Biochemist: The site on the flagellar regulator FlaF is a helical surface where leucines, alanines and a valine lie among acidic side chains. How does a binder cover the greasy parts while accommodating the charges? Here are the sequences.

Target: MTSWDDYKAEREGEALALVLAADAINAADETQNADRIKAAVEHNLQLWLAFKALSLSTHSVFPENTRENIIRLADFVSSECVLMLSGKPTDTLKTIAEINMQIAEGLLEALHKTEQKIQDGLTH

Starting minibinder: MRRTPREIFREAVRAAERFYERIRREFGFLDPGALKRALRFLLRVFIRFFRRDLRRARGSGDRERERELEEFIEVAEELLEELSR

Predicted structure:
């Protein structure tokens, strides 16, 4: 078991978490069930607050650029989630779910690029 | 000892299943199709990465890397099809 393997598994788990949260939002939206929408939004809010906390820690696991993007998006997503939970219309649910999907892809892209550099760095 | 692409994807799916079950116990409303849909999305992302890498390998003449990437894509597409039923 290597530290790279652990790091990769953690980032892949984060990407999966984002996609599952987006799926829960989209599924709840299809039902138009207010309680299910609320639960999905609350879960996504907690997920993004956790990402923000990880990004702000002195021992951050994210590259600097990714960290800044996560913090900005966490502020936006959490603000929208709070507004939805206070009764604001839900026309931003698809936007929030799409942000999750795009960040999941971005995390995987960054991971893929780092892995390529590790393999290439041994041939210089 | 090198893992084959099929072994790599098998291990990744098992890890995703363990993660999903952990979230399902804590979260309580994820349906059985959620993991399947999430894996399909992630596989499409990986296939896009592999296809990009394959174009580079073909351009540079790296035949071993070309064969490896072709196998990754084949296994990933096979799994994606299975998850689409």
């Amino acid at each position: 078991m290597t530290s790279w393997d652990d790091y990769k598994a953690e980032r892949e788990g984060e990407a999966l978490a984002l996609v599952l949260a987006a799926d829960a939002i989209n599924a709840a939206d299809e039902t138009q069930n207010a309680d299910r929408i609320k639960a999905a939004v609350e879960h996504n809010l907690q997920l993004w607050l956790a990402f923000k906390a990880l990004s702000l820690s002195t021992h951050s696991v994210f590259p600097e650029n990714t960290r800044e993007n996560i913090i900005r998006l966490a502020d936006f997503v959490s603000s929208e989630c709070v507004l939805m939970l206070s009764g604001k219309p839900t026309d931003t649910l698809k936007t929030i779910a799409e942000i999750n999907m795009q960040i999941a892809e971005g995390l995987l892209e960054a991971l893929h690029k780092t892995e390529q550099k590790i393999q290439d760095g041994l041939t210089h | 000892m090198r893992r084959t692409p099929r072994e790599i994807f098998r291990e990744a799916v098992r890890a995703a299943e363990r993660f999903y079950e952990r979230i399902r116990r804590e979260f309580g409303f994820l349906d059985p199709g959620a993991l399947k849909r999430a894996l399909r999305f992630l596989l499409r992302v990986f296939i896009r990465f592999f296809r990009r890498d394959l174009r580079r390998a073909r351009g540079s003449g790296d035949r071993e890397r070309e064969r490896e990437l072709e196998e990754f894509i084949e296994v990933a597409e096979e799994l994606l099809e299975e998850l689409s039923r």

Structural biologist: Every structure and outcome here comes from computation, and none from experiment. The binder approaches with its first two helices and the loop between them.

Biochemist: What happens when binder phenylalanine 19 goes to asparagine?

Structural biologist: Phe19, in the first helix, rests against target Leu16, Ala17 and Leu20. Predicted binding is stronger, making this design the current lead. Asn19 only grazes target Gly13 and Leu16, so the contacts don't explain the gain.

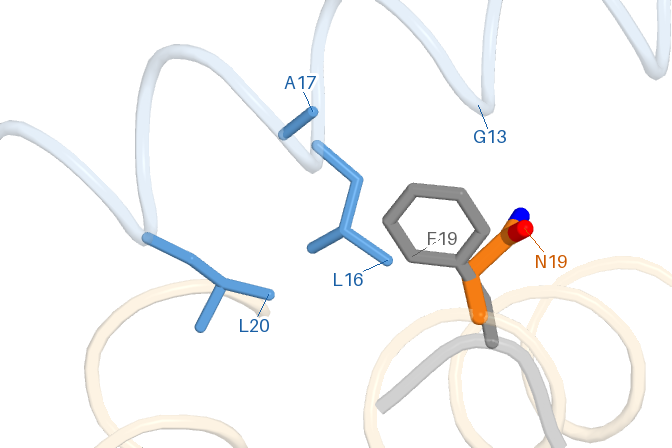
Phenylalanine 19 to asparagine near target Gly13, Leu16, Ala17 and Leu20, with the old side chain gray, the new one orange and target residues blue. These views use one predicted model apiece and draw its polar contacts as dashes; the text follows the consensus of the predictions, so the two can differ.

Biochemist: And binder arginine 48 to tyrosine?

Structural biologist: Arg48, in the second helix, forms a salt bridge with target Glu105. The mutation leaves predicted binding far weaker than the current lead's. No reliable complex emerges. Tyrosine lacks the positive charge, so that ion pair probably matters.

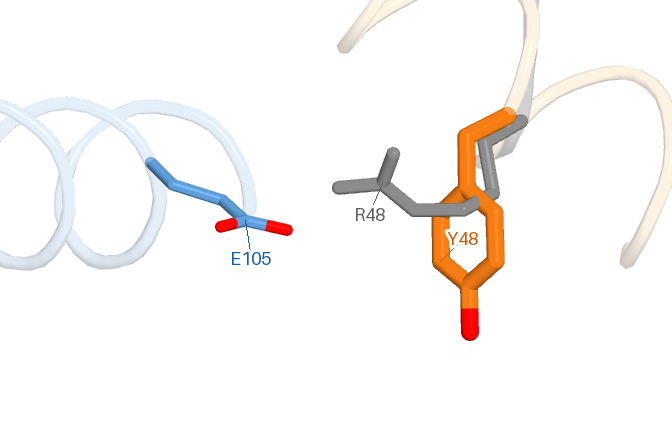
Arginine 48 to tyrosine beside target Glu105.

Biochemist: What about leucine 42 to methionine, phenylalanine 49 to leucine and aspartate 53 to phenylalanine together?

Structural biologist: Along the second helix, Leu42 contacts target Leu16, Phe49 covers target Leu108, Glu109 and His112, and Asp53 hydrogen-bonds to that histidine. Predicted binding is much weaker. The binder's placement becomes uncertain. Losing the hydrogen bond could contribute, but this design cannot separate the mutations.

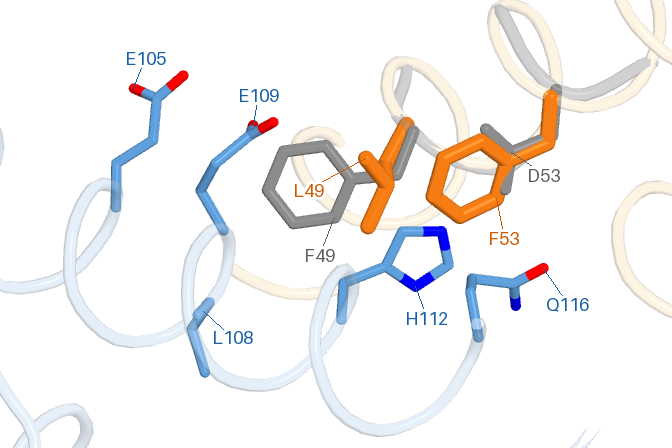
Phenylalanine 49 to leucine and aspartate 53 to phenylalanine, overlaid on the earlier pose near target Leu108, Glu109 and His112.

Biochemist: Suppose aspartate 31 goes to threonine, arginine 48 to histidine and aspartate 53 to threonine.

Structural biologist: Binder Asp31, in the loop, sits near the like charge of target Asp23, while Arg48 and Asp53 engage target Glu105 and His112. This combination has far weaker predicted binding. There is no trustworthy pose. Histidine is short and mostly neutral, so losing the salt bridge may outweigh any relief from repulsion.

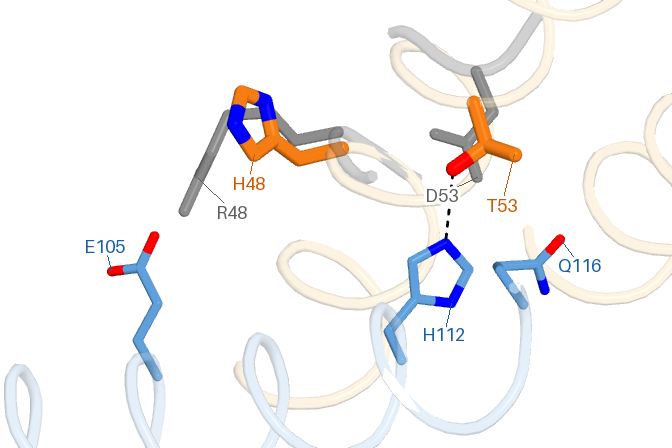
Aspartate 53 to threonine and arginine 48 to histidine near target Glu105, His112 and Gln116.

Biochemist: And phenylalanine 49 to leucine alone?

Structural biologist: That replaces the ring over target Leu108, Glu109 and His112. Predicted binding is about the same, and the current lead stays. Leu49 gives up Leu108 but keeps the other contacts, suggesting that an aromatic ring is optional here.

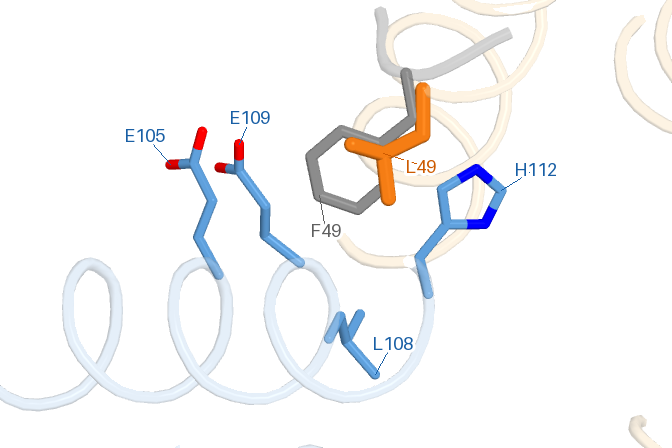
Phenylalanine 49 to leucine near target Leu108, Glu109 and His112.

Biochemist: How about phenylalanine 29 to leucine, valine 45 to histidine and phenylalanine 49 to histidine?

Structural biologist: In the current lead, loop residue Phe29 touches target Ala24 and His43, Val45 nestles against target Glu105 and Leu108, and Phe49 lies one turn along. Predicted binding comes out much weaker. No dependable arrangement is found. A larger, polar group may fit poorly in the valine's place, though that mutation isn't isolated.

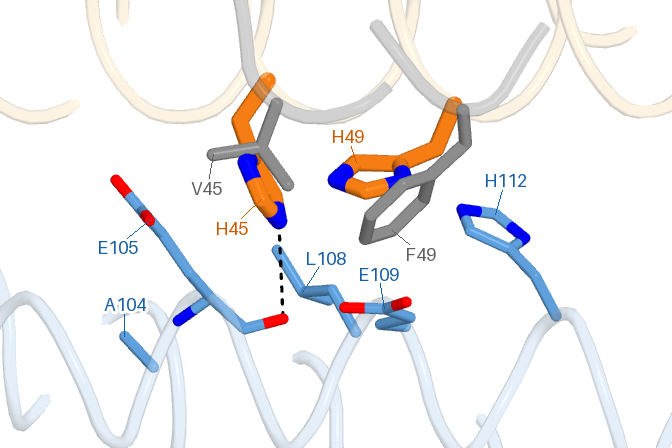
Phenylalanine 49 and valine 45 to histidine near target Glu105, Leu108, Glu109 and His112.

Biochemist: Take arginine 3 to lysine, phenylalanine 41 to leucine and arginine 65 to serine.

Structural biologist: Binder Arg3 pairs with target Asp5, Phe41 lies on target Val19 and Met101, and Arg65, in the third helix, hydrogen-bonds to target Gln116. With these mutations, predicted binding is far weaker. The model cannot settle on a complex. Leucine may cover the hydrophobic patch less fully, but the other mutations could contribute.

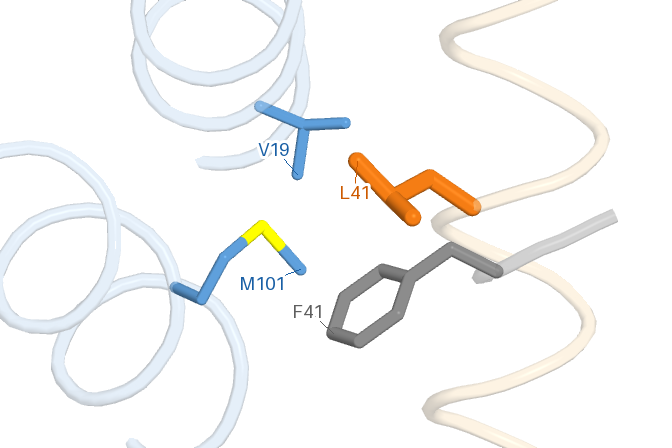
Phenylalanine 41 to leucine beside target Val19 and Met101.

Biochemist: What of tyrosine 20 to phenylalanine, phenylalanine 29 to tyrosine and phenylalanine 46 to tyrosine?

Structural biologist: These binder rings touch target Leu20, Ala24 with His43, and Leu108, respectively. The design shows stronger predicted binding and becomes the current lead. Phe20 stays on Leu20, while Tyr29 merely brushes target Arg36. Tyr46 keeps Leu108 and adds a hydrogen bond to target Glu12. A hydroxyl plausibly suits that border between grease and charge, though the credit belongs to the set.

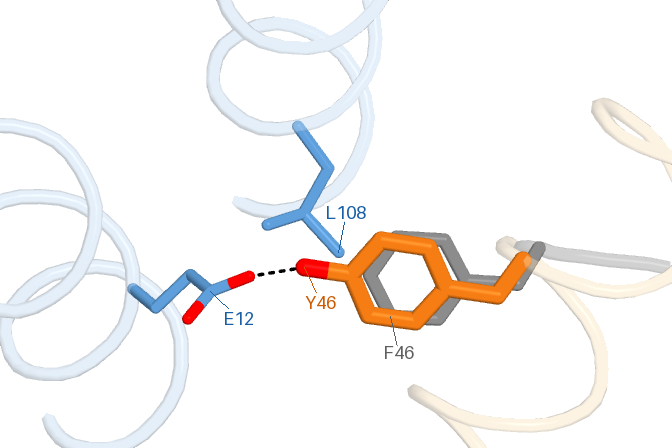
Phenylalanine 46 to tyrosine near target Glu12 and Leu108.

Biochemist: And leucine 42 to methionine by itself?

Structural biologist: Binder Leu42 leans on target Leu16. Predicted binding is essentially unchanged, so leucine stays. Met42 also reaches target Leu108, yet either flexible hydrophobic chain seems adequate. With leucine tolerated at 49 as well, suspicion in their earlier combination shifts toward aspartate 53 to phenylalanine.

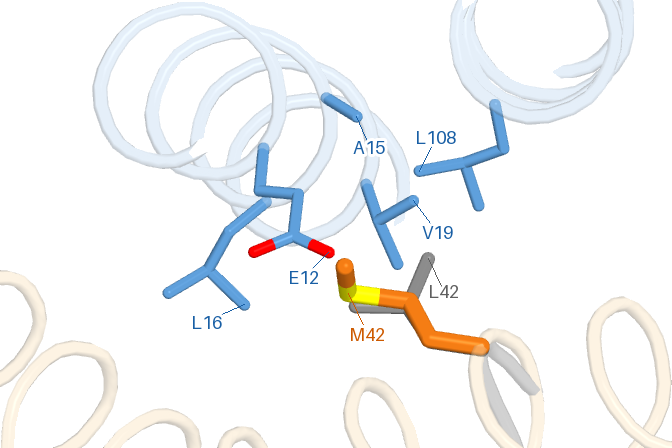
Leucine 42 to methionine near target Leu16, Val19 and Leu108.

Biochemist: What comes of phenylalanine 27 to tryptophan with arginine 65 to leucine?

Structural biologist: Phe27, late in the first helix, contacts target His43, and Arg65 bonds to target Gln116. Predicted binding is stronger, and both mutations carry forward into the current lead. Trp27 spreads across target Leu20, Ala21 and His43, with a hydrogen bond to His43 involving the backbone. Leu65 makes no lasting target contact. The broader ring is the likelier cause, although neither mutation appears alone.

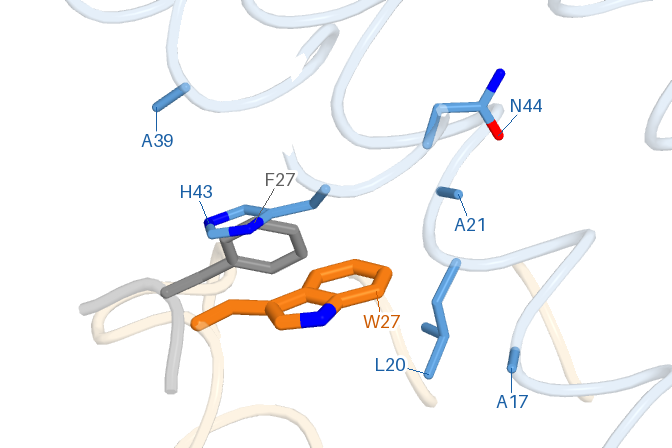
Phenylalanine 27 to tryptophan near target Leu20, Ala21 and His43.

Biochemist: Consider isoleucine 23 to alanine, alanine 38 to glutamate and valine 45 to lysine.

Structural biologist: Binder Ile23 meets target Ala17, Ala38 fits against target Val19 and Leu20, and Val45 against target Glu105 and Leu108. The result is much weaker predicted binding. No convincing pose remains. Plausibly, trimming the isoleucine removes packing, while the others force charges against nonpolar surface.

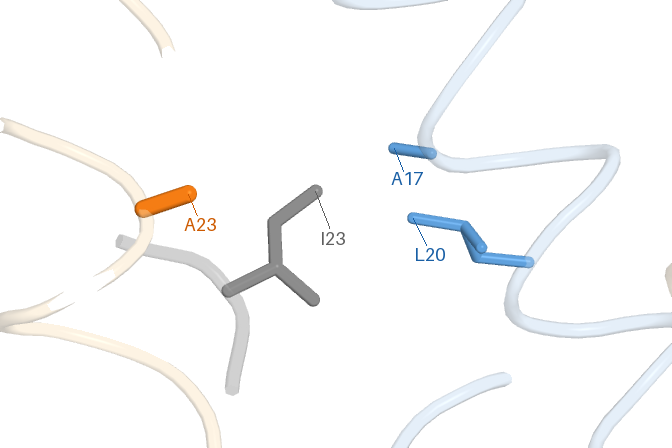
Isoleucine 23 to alanine, overlaid on the earlier pose near target Ala17 and Leu20.

Biochemist: What about valine 45 to phenylalanine, aspartate 53 to tyrosine and leucine 65 to glutamine?

Structural biologist: Val45 sits on target Glu105 and Leu108, Asp53 bonds to target His112, and Leu65 has no steady partner. Predicted binding is far weaker here. Phe45 adds target Glu109, but Tyr53 leaves His112 for target Gln116, which Gln65 skims. Elsewhere, binder Tyr29 gains target Ala24 and His43 while Trp27 loses Leu20. The bulkier residues may shift the whole binder.

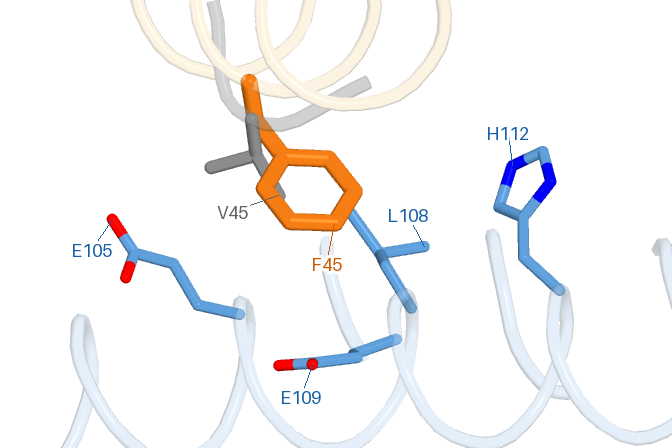
Valine 45 to phenylalanine near target Glu105, Leu108 and Glu109.

Biochemist: And alanine 34 to serine?

Structural biologist: Binder Ala34, in the second helix, lightly touches target Leu20 and Asp23. There is no real change in predicted binding, and alanine stays. Ser34 makes the same faint contacts, so its hydroxyl apparently adds little.

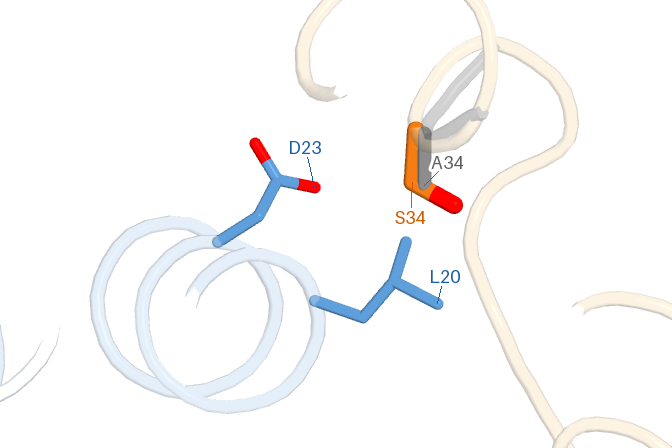
Alanine 34 to serine near target Leu20 and Asp23.

Biochemist: Suppose tryptophan 27 goes to phenylalanine, phenylalanine 41 to lysine and phenylalanine 49 to histidine.

Structural biologist: Trp27 spans target Leu20, Ala21 and His43, Phe41 covers Val19 and Met101, and Phe49 covers Leu108, Glu109 and His112. Against the current lead, predicted binding is much weaker. The docking is unreliable. Lysine's charge on a hydrophobic patch is one plausible cause, the smaller ring at 27 another.

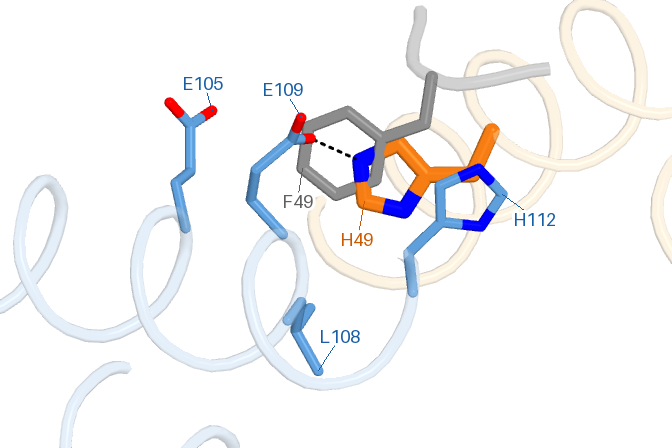
Phenylalanine 49 to histidine near target Glu105, Leu108, Glu109 and His112.

Biochemist: What does phenylalanine 49 to histidine do alone?

Structural biologist: The starting point is again the ring on target Leu108, Glu109 and His112. Predicted binding holds roughly level, so phenylalanine stays. His49 keeps those contacts and hydrogen-bonds to Glu109, while binder Phe50 loses His112, perhaps an even trade. The losses in designs containing this histidine therefore probably arise from their other mutations.

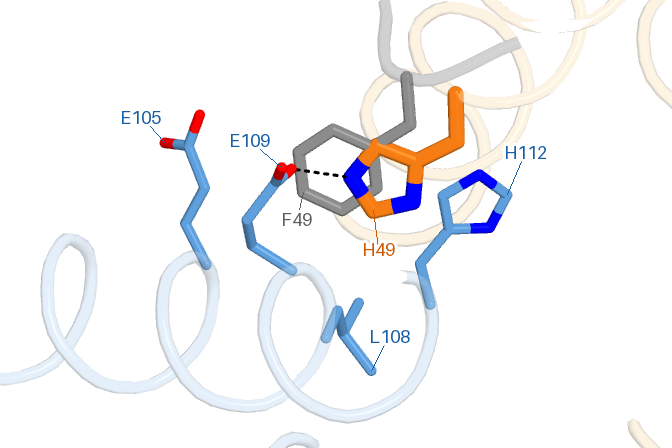
Phenylalanine 49 to histidine on its own, near target Leu108, Glu109 and His112.

Biochemist: And tryptophan 27 to phenylalanine with leucine 42 to phenylalanine?

Structural biologist: Trp27 bridges target Leu20, Ala21 and His43, and Leu42 touches target Leu16. The pair gives weaker predicted binding. Phe27 retains only His43. Phe42 adds target Ala15 and Leu108, and binder Phe41 gains Glu105, but binder Ala38 loses Val19 and Tyr46 loses Leu108. Reduced coverage at 27 or crowding at 42 could be responsible.

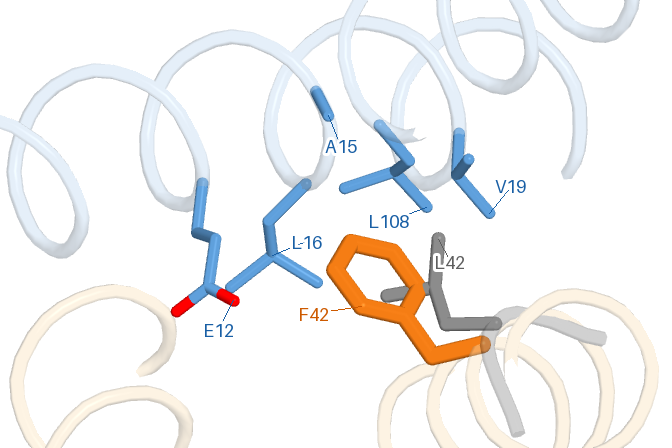
Leucine 42 to phenylalanine near target Ala15, Leu16 and Leu108.

Biochemist: What about tryptophan 27 to tyrosine, arginine 37 to asparagine and phenylalanine 49 to glycine?

Structural biologist: Trp27 and Phe49 hold the contacts just described, and binder Arg37 forms a salt bridge with target Asp23. Predicted binding ends up far weaker. Tyr27 keeps only His43, Asn37 offers Asp23 a neutral hydrogen bond, and Gly49 scarcely reaches His112. A new salt bridge from binder Arg48 to target Glu109 apparently cannot compensate, and glycine may also loosen the helix.

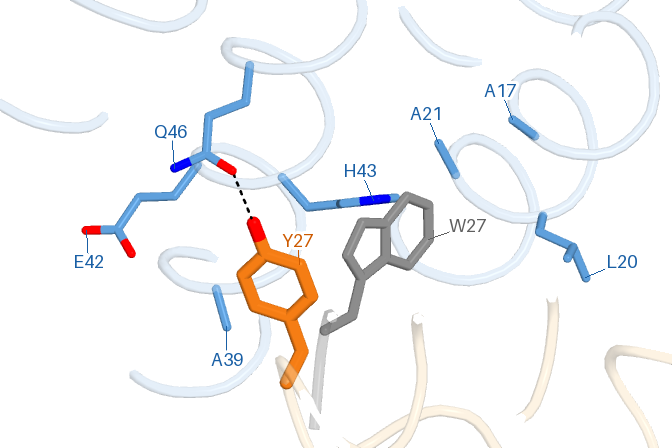
Tryptophan 27 to tyrosine near target Leu20, Ala21 and His43.

Biochemist: Which design is best overall?

Structural biologist: The current lead, carrying Asn19, Phe20, Trp27, Tyr29, Tyr46 and Leu65. Its predicted binding is far stronger than the starting design's, and its interface is modelled with confidence.

Final binder: MRRTPREIFREAVRAAERNFERIRREWGYLDPGALKRALRFLLRVYIRFFRRDLRRARGSGDRELERELEEFIEVAEELLEELSR

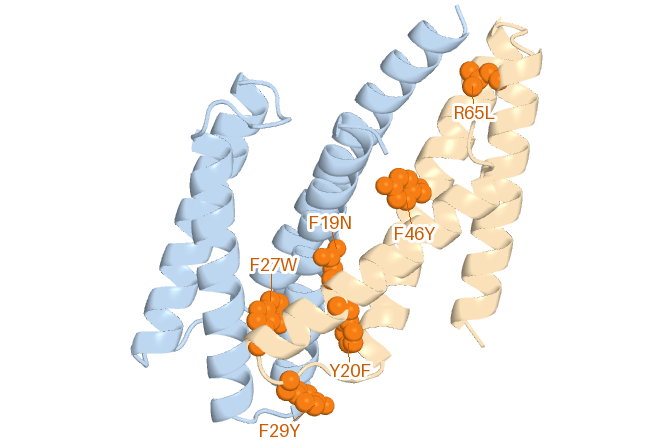
The final complex, with the target pale blue, the binder pale orange and side chains that differ from the start as orange spheres.

Biochemist: So what does this target want from a binder?

Structural biologist: The predictions favor a hydrophobic center with matched polar partners around it. Binder Phe20, Ile23, Ala38, Phe41, Leu42 and Val45 cover target Leu16, Ala17, Val19, Leu20, Met101 and Leu108. The favored designs add a broad tryptophan at 27, reaching target His43, and a tyrosine at 46 that bonds to target Glu12. Binder arginines 3, 37, 48 and 52 answer target Asp5, Asp23, Glu105 and Glu109, while Asp53 bonds to target His112.

There is latitude for serine at 34, methionine at 42, and leucine or histidine at 49, and position 19 does better with asparagine than phenylalanine. The clearest thing to avoid is replacing Arg48. On evidence from combined mutations only, the predictions also discourage charge at 38, 41 or 45, extra bulk at 45, smaller residues at 27 or 41, glycine at 49, and giving up Asp53.